The starting design is an antibody Fv that sits against YtxJ, a bacterial redox-active protein of the bacillithiol system. Its VH loops meet charged helices and a neighbouring loop, while VL lies along a strand.

Target sequence: MPCPGACPTFGSMDWIPLTTLAQLDEVDAASRHKPVLIFKHSTRCNISSGALNRLERAWTPSDDAAQTIFHLDLLAHRDISNAIAERYGVEHESPQVLVIRDGKCVHVAAHLGITYADTLDALAY

Starting design: VH: QVQLQESGPGLVKPSETLSLTCTVSGFSYDDVNVHWVRQAPGKGLEWLGVIDFEGLTFYNTPFTSRLTISVDTSKNQFSLKLSSVTAADTAVYYCARMRNSAFRHWGQGTLVTVSS VL: EIVLTQSPDFQSVTPKEKVTITCRASQSAVNQLHWYQQKPDQSPKLLIKHVSTLHSGIPSRFSGSGSGTDFTLTINSLEAEDAATYYCQQSVSSPYTFGQGTKLEIK

The two are predicted to dock like this:
């Protein structure tokens, strides 16, 4: 078992997996209704991912009901990561979050810049 | 409400280690990242690095071999150590808190002079 | 690394005049370009966040504009207390970087 203690659950976060390039059109379309989150993640063990764990620990059931959130596995989908960088004009980083509104990136953070408070503020625009 | 206060020796000898503490208060129990920024006399602002509450760090490239940032969450204290200092490291050192992607809260700064 | 270049480095200004400071980024800063004011012997103070949003308590004579790689700080009707050094800063990618600063002095 890669995590020696009990692994935390994902809690209330209902991630939509980004697994196809065509889904980026879905991201843009959804973003015209309300802002959406893309989380670019280098997956190994979820409990070893600091940024993802911090978001998951803070995420509430009401956040999950209100927000549309996409998860990208960078190890499996480098092509989608490259397409995100080109489409939204934001250099790739790992981990990275983007908030998309009306088909445009309105918030980006990477590494230790990823916080629950700032992510929620951006999603509330 | 949020307050940051730097402390530490004002004078450090060349080749020794500069060591500073940032004490933070007024936080709610949310994500807090503490950044360190310095300013040489008469010069601009230089970002040194950041640490989160779990101890993960990211350092600006020129400092990766000399800089250590650490946290003691039980005391709300963040520490900076810069080894092998020279006169070029003479600066006012600030700790700062980022909110809404901007540095909203700054400590008052502490001058560290590197001199024999 | 995103390099921020401010212009001018220094400007001597008369009260009540309009002052414009520019910041050019080497790569897109999206909307995460912020402005700070620093008076002598003081900590920097946030003026404008996200290009154009005034921080709480900042006078309306300050404004910001721009997008992508070109950004501007404007002070409409300069007051004597506005003599200071101004910095732009990006928080799009690590390492976070500041412009080199623009010093304003009163004539």
């Amino acid at each position: 078992m890669p995590c020696p203690g009990a692994c935390p659950t994902f809690g209330s976060m209902d991630w939509i997996p980004l697994t196809t390039l065509a889904q980026l059109d879905e991201v843009d379309a959804a973003s015209r209704h309300k802002p959406v989150l893309i989380f670019k993640h280098s997956t190994r063990c979820n409990i070893s991912s600091g940024a993802l764990n911090r978001l998951e620990r803070a995420w509430t059931p009401s956040d999950d009901a209100a927000q549309t959130i996409f998860h990208l596995d960078l190890l499996a989908h480098r092509d989608i990561s490259n397409a995100i960088a080109e489409r939204y004009g934001v250099e790739h980083e790992s981990p990275q979050v983007l908030v998309i509104r009306d088909g445009k990136c309105v918030h980006v953070a990477a590494h230790l810049g990823i916080t629950y408070a700032d992510t929620l503020d951006a999603l509330a625009y | 409400q949020v307050q940051l206060q730097e402390s530490g020796p004002g004078l450090v000898k060349p080749s020794e280690t500069l060591s500073l503490t940032c004490t933070v208060s007024g936080f709610s129990y949310d994500d807090v990242n503490v950044h360190w920024v310095r300013q040489a006399p008469g010069k601009g602002l230089e970002w040194l690095g950041v640490i989160d509450f779990e101890g993960l760090t990211f350092y600006n490239t020129p400092f990766t071999s000399r800089l250590t940032i650490s946290v003691d969450t039980s005391k709300n204290q963040f520490s900076l150590k810069l080894s092998s200092v020279t006169a070029a490291d003479t600066a006012v050192y600030y700790c700062a808190r980022m909110r809404n992607s901007a540095f909203r809260h700054w400590g008052q700064g502490t001058l560290v002079t590197v001199s024999s | 690394e995103i390099v921020l270049t401010q212009s001018p480095d220094f400007q001597s200004v008369t009260p009540k005049e309009k002052v414009t400071i520019t910041c050019r980024a080497s790569q897109s800063a999206v909307n995460q370009l912020h402005w700070y004011q620093q008076k002598p012997d003081q900590s920097p103070k946030l003026l404008i966040k996200h290009v154009s949003t005034l921080h709480s308590g900042i006078p309306s004579r300050f404004s910001g504009s721009g997008s992508g790689t070109d950004f501007t700080l404007t002070i409409n009707s300069l007051e004597a207390e506005d003599a200071a050094t101004y910095y732009c800063q990006q928080s799009v990618s690590s390492p976070y970087t500041f412009g080199q600063g623009t010093k304003l002095e009163i004539k």

Residues are numbered sequentially along each chain. In CDR-H2, VH D52 and E54 form salt bridges with target R54 and R57, respectively. VH V50, D52 and L56 gather around target L112, whose backbone is hydrogen bonded to VH N33. CDR-H3 engages target D118 and D121, and VL Q32 and V92 rest against target V108.

All the structures and binding effects described here are computed predictions, not measurements.

## VL V92A

Does VL V92A do anything to binding? Yes, it is predicted to strengthen it. The valine in CDR-L3 presses against target V108, whereas alanine only grazes V108 and E93. Less contact does not readily explain a gain, though the branched valine may be a little crowded here. This variant becomes the current lead.

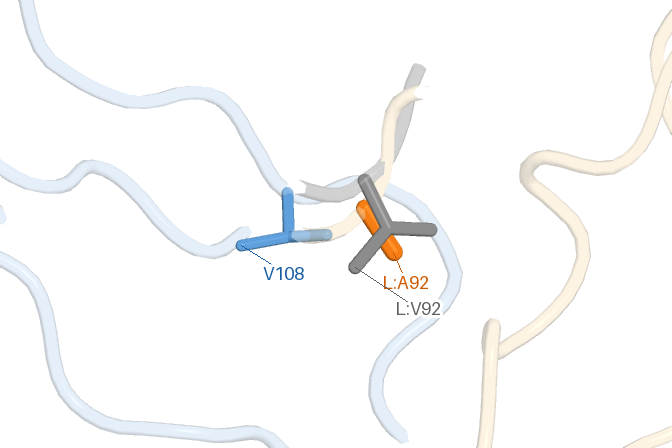
VL V92A beside target V108, with the old side chain in gray, the new one in orange and the target in blue. Each close-up shows one of several predicted models, with close polar atoms joined by dashes; only those that persist from model to model count as bonds in the text.

## VH D31W

Does VH D31W impair binding? Yes, predicted binding suffers badly. In the current lead, this CDR-H1 aspartate just brushes target A117. With tryptophan, the Fv cannot be placed reliably on the target. The large ring may not fit, but there are no dependable contacts to confirm that. The aspartate stays.

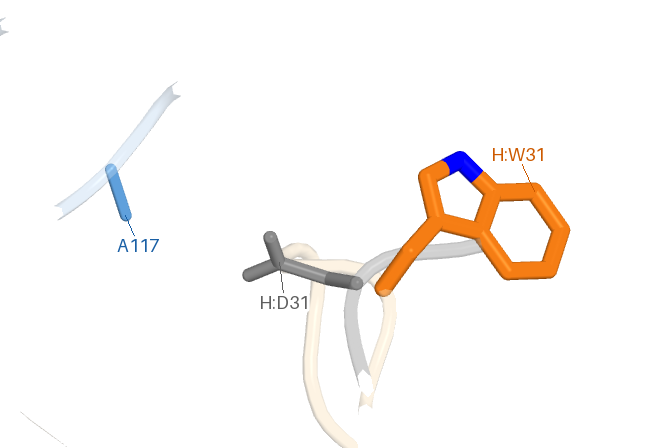
VH D31W near target A117.

## VH D52H

Does VH D52H match, exceed or fall short of the current lead? Its predicted binding falls far short, and the lead is unchanged. The aspartate pairs with target R54 and lies against L112, while the histidine variant has no trustworthy binding orientation. Histidine is mostly neutral, so a likely cause is that target R54 loses its acidic partner.

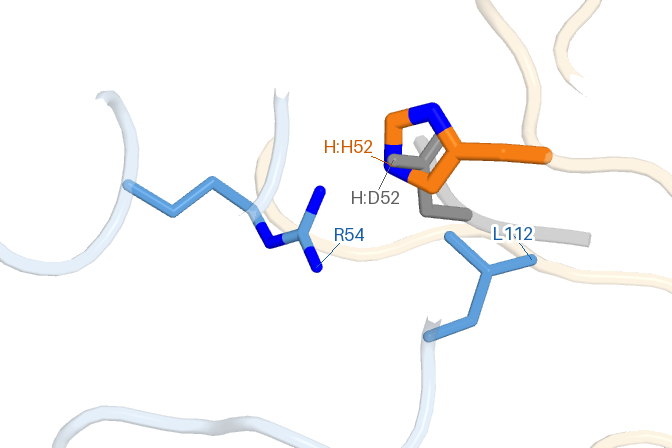
VH D52H with target R54 and L112.

## VH D52H and L56E

What happens to complex formation when VH D52H comes with VH L56E? It is predicted to be favoured, and both mutations enter the current lead. VH H52 rests against target R54 and L112 without a salt bridge. At VH 56, a leucine touching target I47 and L112 becomes a glutamate that bridges to R54 and still reaches L112.

Since D52H alone does so poorly, L56E accounts for the rescue. Glutamate seems to do two jobs, offering its charge to the arginine and its methylene groups to the leucine.

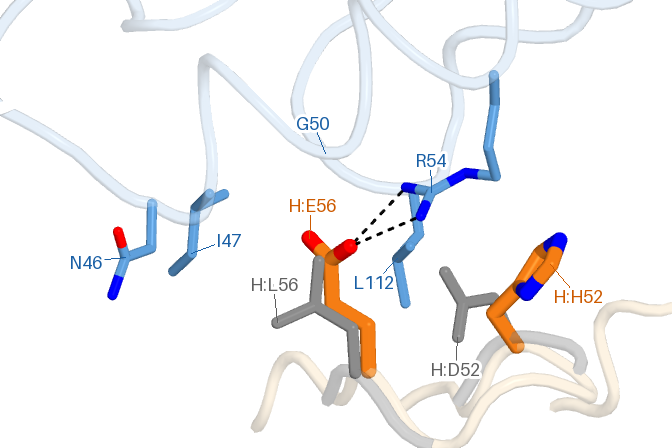
VH L56E and D52H among target I47, G50, R54 and L112.

## VH D30T and M98Q

Do VH D30T and M98Q change binding at all? Yes, modelled binding strengthens, and both are kept. VH 30 makes no lasting target contact in either form. In CDR-H3, methionine also makes none, but the polar glutamine lightly meets target L112 and G113.

Elsewhere, VH S101 gains hydrogen bonds to target D118, and VL V30 meets target H107. VH N100 loses its bonds to target D118 and D121, and VL S94 loses one to target E93. Neither mutation can be credited alone.

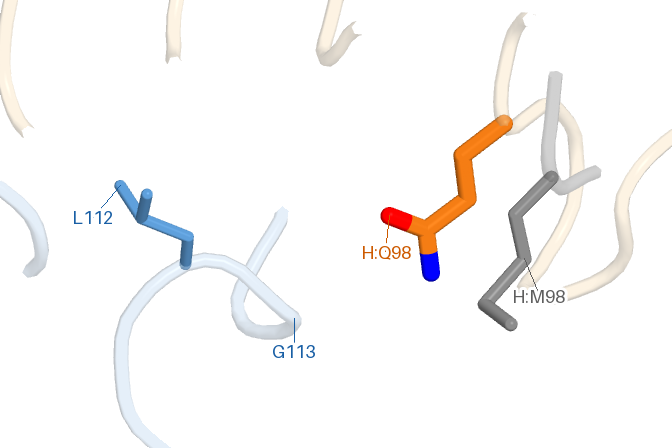
VH M98Q near target L112 and G113.

## VH H52D and E54D

Do VH H52D and E54D hurt binding? Yes, the predicted loss is large, so neither is kept. VH D52 regains its salt bridge to target R54 and its contact with L112. VH D54, one methylene shorter than glutamate, loses the bridge to target R57 and scarcely reaches it. That lost reach may be the cost, as may crowding another acid beside VH E56.

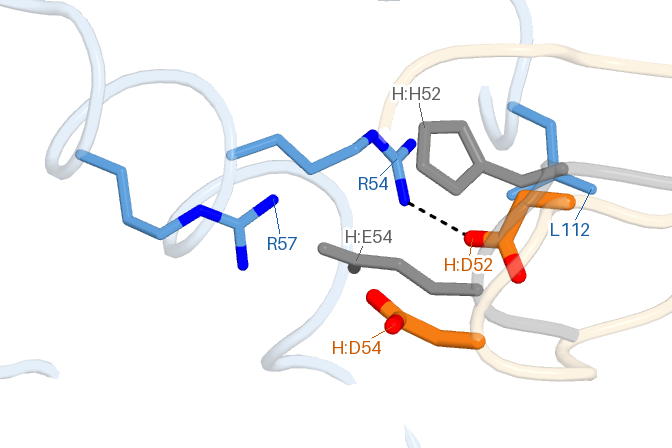
VH H52D and E54D with target R54, R57 and L112.

## VH D31G and S101I

How does a variant with VH D31G and S101I compare with the current lead? It falls far below it in predicted binding and is dropped. In the lead, VH D31 leans on target T115, and VH S101 hydrogen bonds to target D118 through both backbone and side chain. The variant yields no reliable complex. Isoleucine removes a hydroxyl that suits the target aspartate, and glycine may loosen CDR-H1, so either could be responsible.

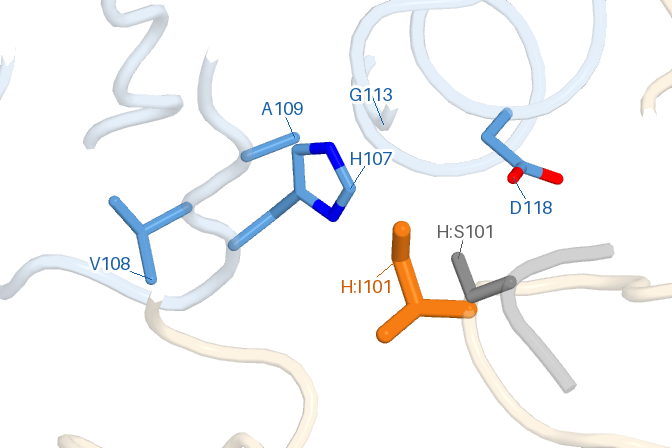
VH S101I with target H107, V108, G113 and D118.

## VH E54R and VL Q27R

What should VH E54R and VL Q27R do to complex formation? It is predicted to be strongly disfavoured, and the current lead stands. VL R27 adds a salt bridge to the glutamine's contact with target E91, and VH N100 regains a hydrogen bond to target D121. At VH 54, however, the bridge to target R57 gives way to two positive charges side by side. That repulsion probably outweighs the gains.

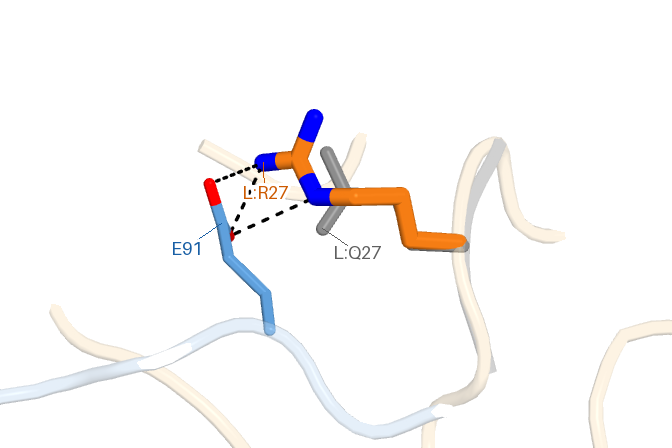
VL Q27R beside target E91.

## VH V50M and I51K, VL N31M

Do VH V50M, VH I51K and VL N31M affect binding? Yes, they are predicted to weaken it sharply, and none is retained. In the current lead, VH V50 sits against target L112, which VH I51 only skims. VL N31 hydrogen bonds to target H107 and the V106 backbone. Methionine would give up those bonds, and longer CDR-H2 side chains might crowd target L112, but the variant's placement is too uncertain to tell.

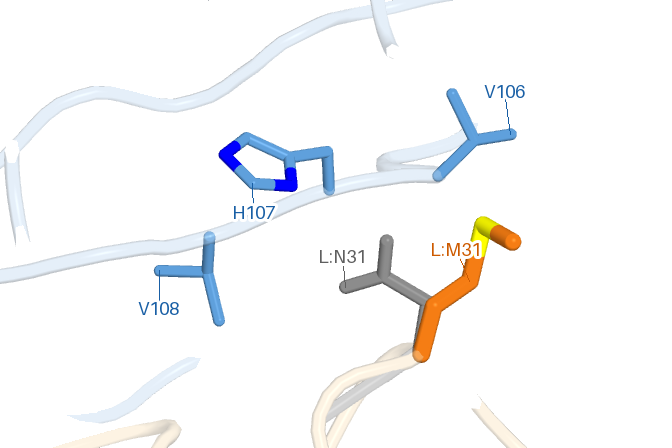
VL N31M, laid onto the earlier design's pose, with target V106, H107 and V108.

## VH E56I and VL Q27K

Is binding impaired by VH E56I and VL Q27K? Yes, severely in the prediction, so the current lead remains. VL K27 gains a salt bridge to target E91. VH I56 contacts target I47 and L112 but cannot replace the glutamate's bridge to R54, and VH F58 loses touch with target H111. As with D52H alone, leaving target R54 without an acid looks costly.

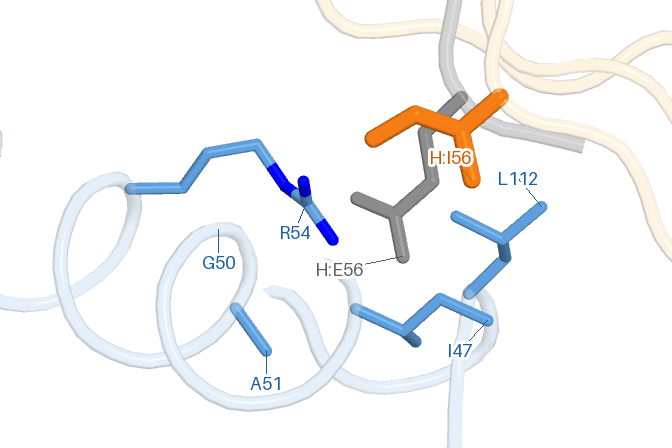
VH E56I among target I47, G50, R54 and L112.

## VH H52W and Q98E

Do VH H52W and Q98E leave the design level with the current lead, ahead or behind? Far behind in computed binding, and both are discarded. VH H52 lies against target R54 and VH Q98 skims target L112 and G113, but their replacements give no dependable arrangement. Tryptophan may be too bulky, or glutamate may be unwelcome near the acidic helix that CDR-H3 faces.

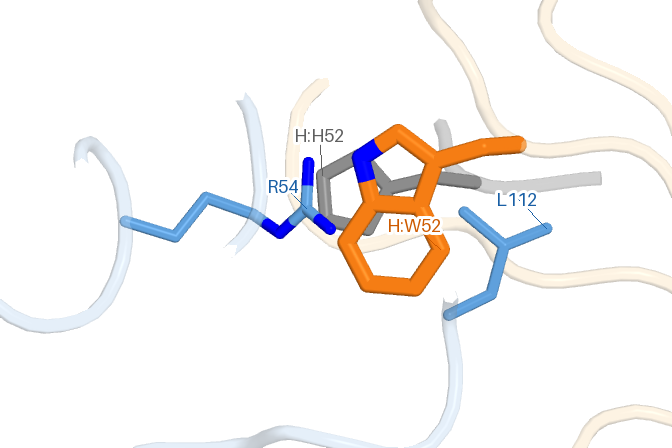
VH H52W with target R54 and L112.

## VH V32Y and VL P95L

How does complex formation respond to VH V32Y and VL P95L? It is predicted to become more favourable, and both join the current lead. Neither position holds a steady target contact before or after. Yet VL S94 gains a hydrogen bond to target E93 and contact with A110, while VH E56 meets target H111. The effect seems indirect. Removing proline might let CDR-L3 resettle, though the tyrosine could matter too.

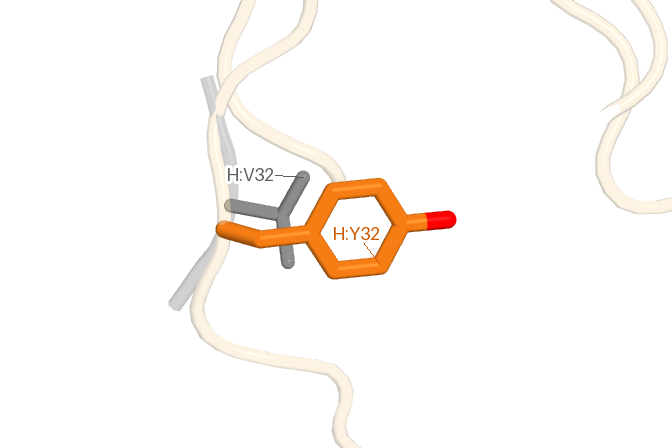
VH V32Y, with no target residue close enough to draw.

## VL S91H and S94T

Do VL S91H and S94T make any difference to binding? Yes, it is predicted to be much weaker, and both serines stay. VL H91 loses the serine's faint contact with target V108. VL T94 keeps the hydrogen bonds to target E93 and trades contact with A110 for packing and a hydrogen bond at H111. Meanwhile, VH E56 loses target H111, and VL S93 loses its bond to target E93. The larger residues may disturb their neighbours, but these contacts do not fully explain so large a drop.

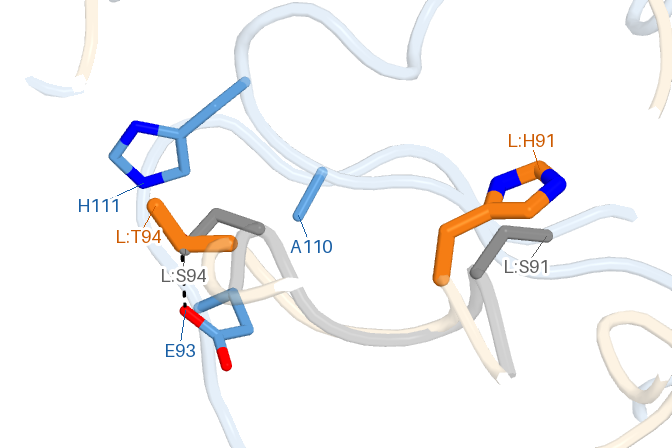
VL S94T and S91H with target E93, A110 and H111.

## VH N33T and VL N31S

Do VH N33T and VL N31S damage binding? No, predicted binding is about the same, and the current lead is unchanged. VL S31 preserves the hydrogen bond to the target V106 backbone, while VH T33 loses the one to target L112. VL V30 also leaves target H107. New interactions may compensate, as VH D31 bonds to the target Y116 backbone and VH E54 bridges to target R54.

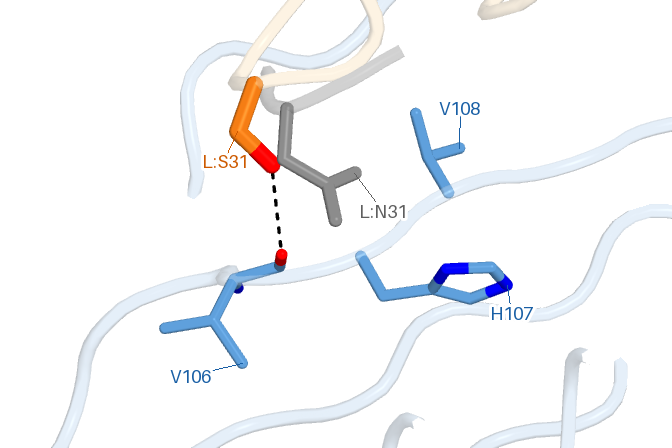
VL N31S along target V106, H107 and V108.

## VL Q32N

Does VL Q32N equal, beat or trail the current lead? It roughly equals it in predicted binding and is not adopted. The shorter amide keeps the contact with target V108 and adds a hydrogen bond to its backbone. This may be offset by VH E56 parting from target H111 and VL S93 losing its bond to target E93.

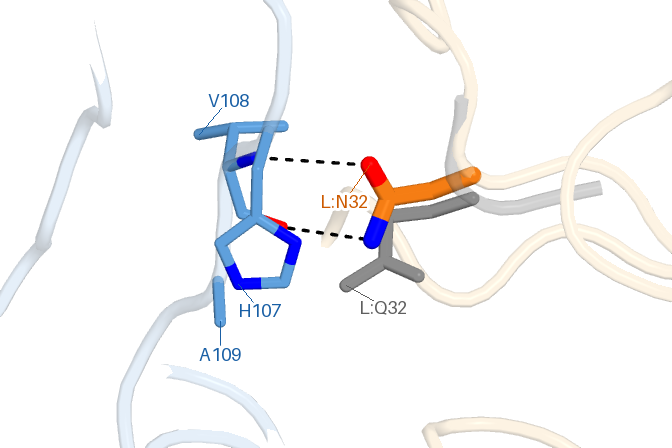
VL Q32N beside target H107, V108 and A109.

## VL Q32N, S91T and Y96W

What do VL Q32N, S91T and Y96W together mean for complex formation? It is predicted to be favoured, and all three are carried forward. VL N32 again bonds to the target V108 backbone. Like their predecessors, VL T91 only grazes target V108 and VL W96 only grazes target G113.

Across the interface, VH E54 bridges to target R54, VH F58 meets target L112, and VH Q98 bonds to the target G113 backbone. VH E56 and VL V30 lose contact with target H111 and H107, respectively, and VL N31 loses its bond to target V106. Since Q32N alone is neutral, the gain appears to need at least one CDR-L3 mutation, perhaps to adjust how VH sits against VL.

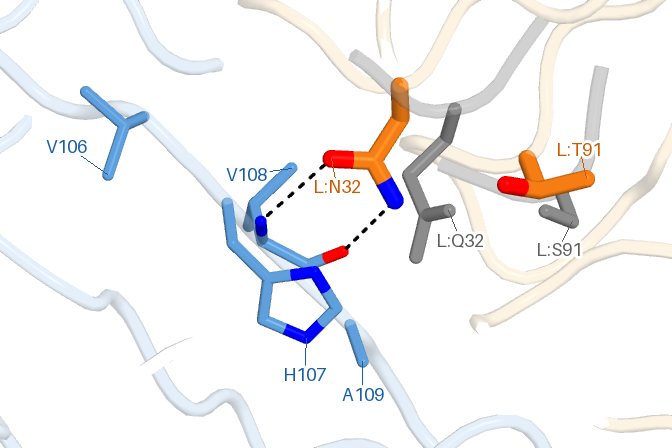
VL Q32N and S91T along target V106, H107, V108 and A109.

## The resulting design

That variant is the best overall, with a confidently modelled interface and far better predicted binding than the start. It carries VH D30T, V32Y, D52H, L56E and M98Q, with VL Q32N, S91T, V92A, P95L and Y96W.

Final design: VH: QVQLQESGPGLVKPSETLSLTCTVSGFSYTDYNVHWVRQAPGKGLEWLGVIHFEGETFYNTPFTSRLTISVDTSKNQFSLKLSSVTAADTAVYYCARQRNSAFRHWGQGTLVTVSS VL: EIVLTQSPDFQSVTPKEKVTITCRASQSAVNNLHWYQQKPDQSPKLLIKHVSTLHSGIPSRFSGSGSGTDFTLTINSLEAEDAATYYCQQTASSLWTFGQGTKLEIK

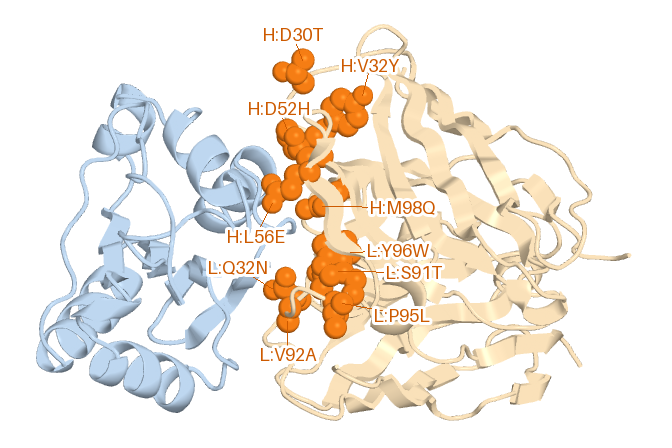
The whole final complex, with the target in pale blue, the binder in pale orange and side chains that differ from the start as orange spheres.

## What YtxJ wants from a binder

The predictions favour long acidic side chains facing target R54 and R57, supplied by VH E54 and E56 with H52 alongside. Target L112 takes nonpolar contact from VH V50 and F58. Target D118 and D121 suit hydrogen bond donors and a positive charge, provided by VH Q98, R99, N100 and S101.

On the VL side, the favoured residues are compact: V30 packing along the target strand, N32 bonding to its backbone, alanine at 92, and S94 bonding to target E93. Positions with little direct contact are also worth exploring, since they may help the loops settle.

The predictions argue against leaving target R54 without an acid, and against shortening VH E54 or reversing its charge. A new salt bridge to target E91 does not rescue the variants that lose one of those arginine pairings. Tryptophan at VH 31 fares badly, and larger residues at VH 50, 52 and 101 deserve caution, although those appear only alongside other mutations.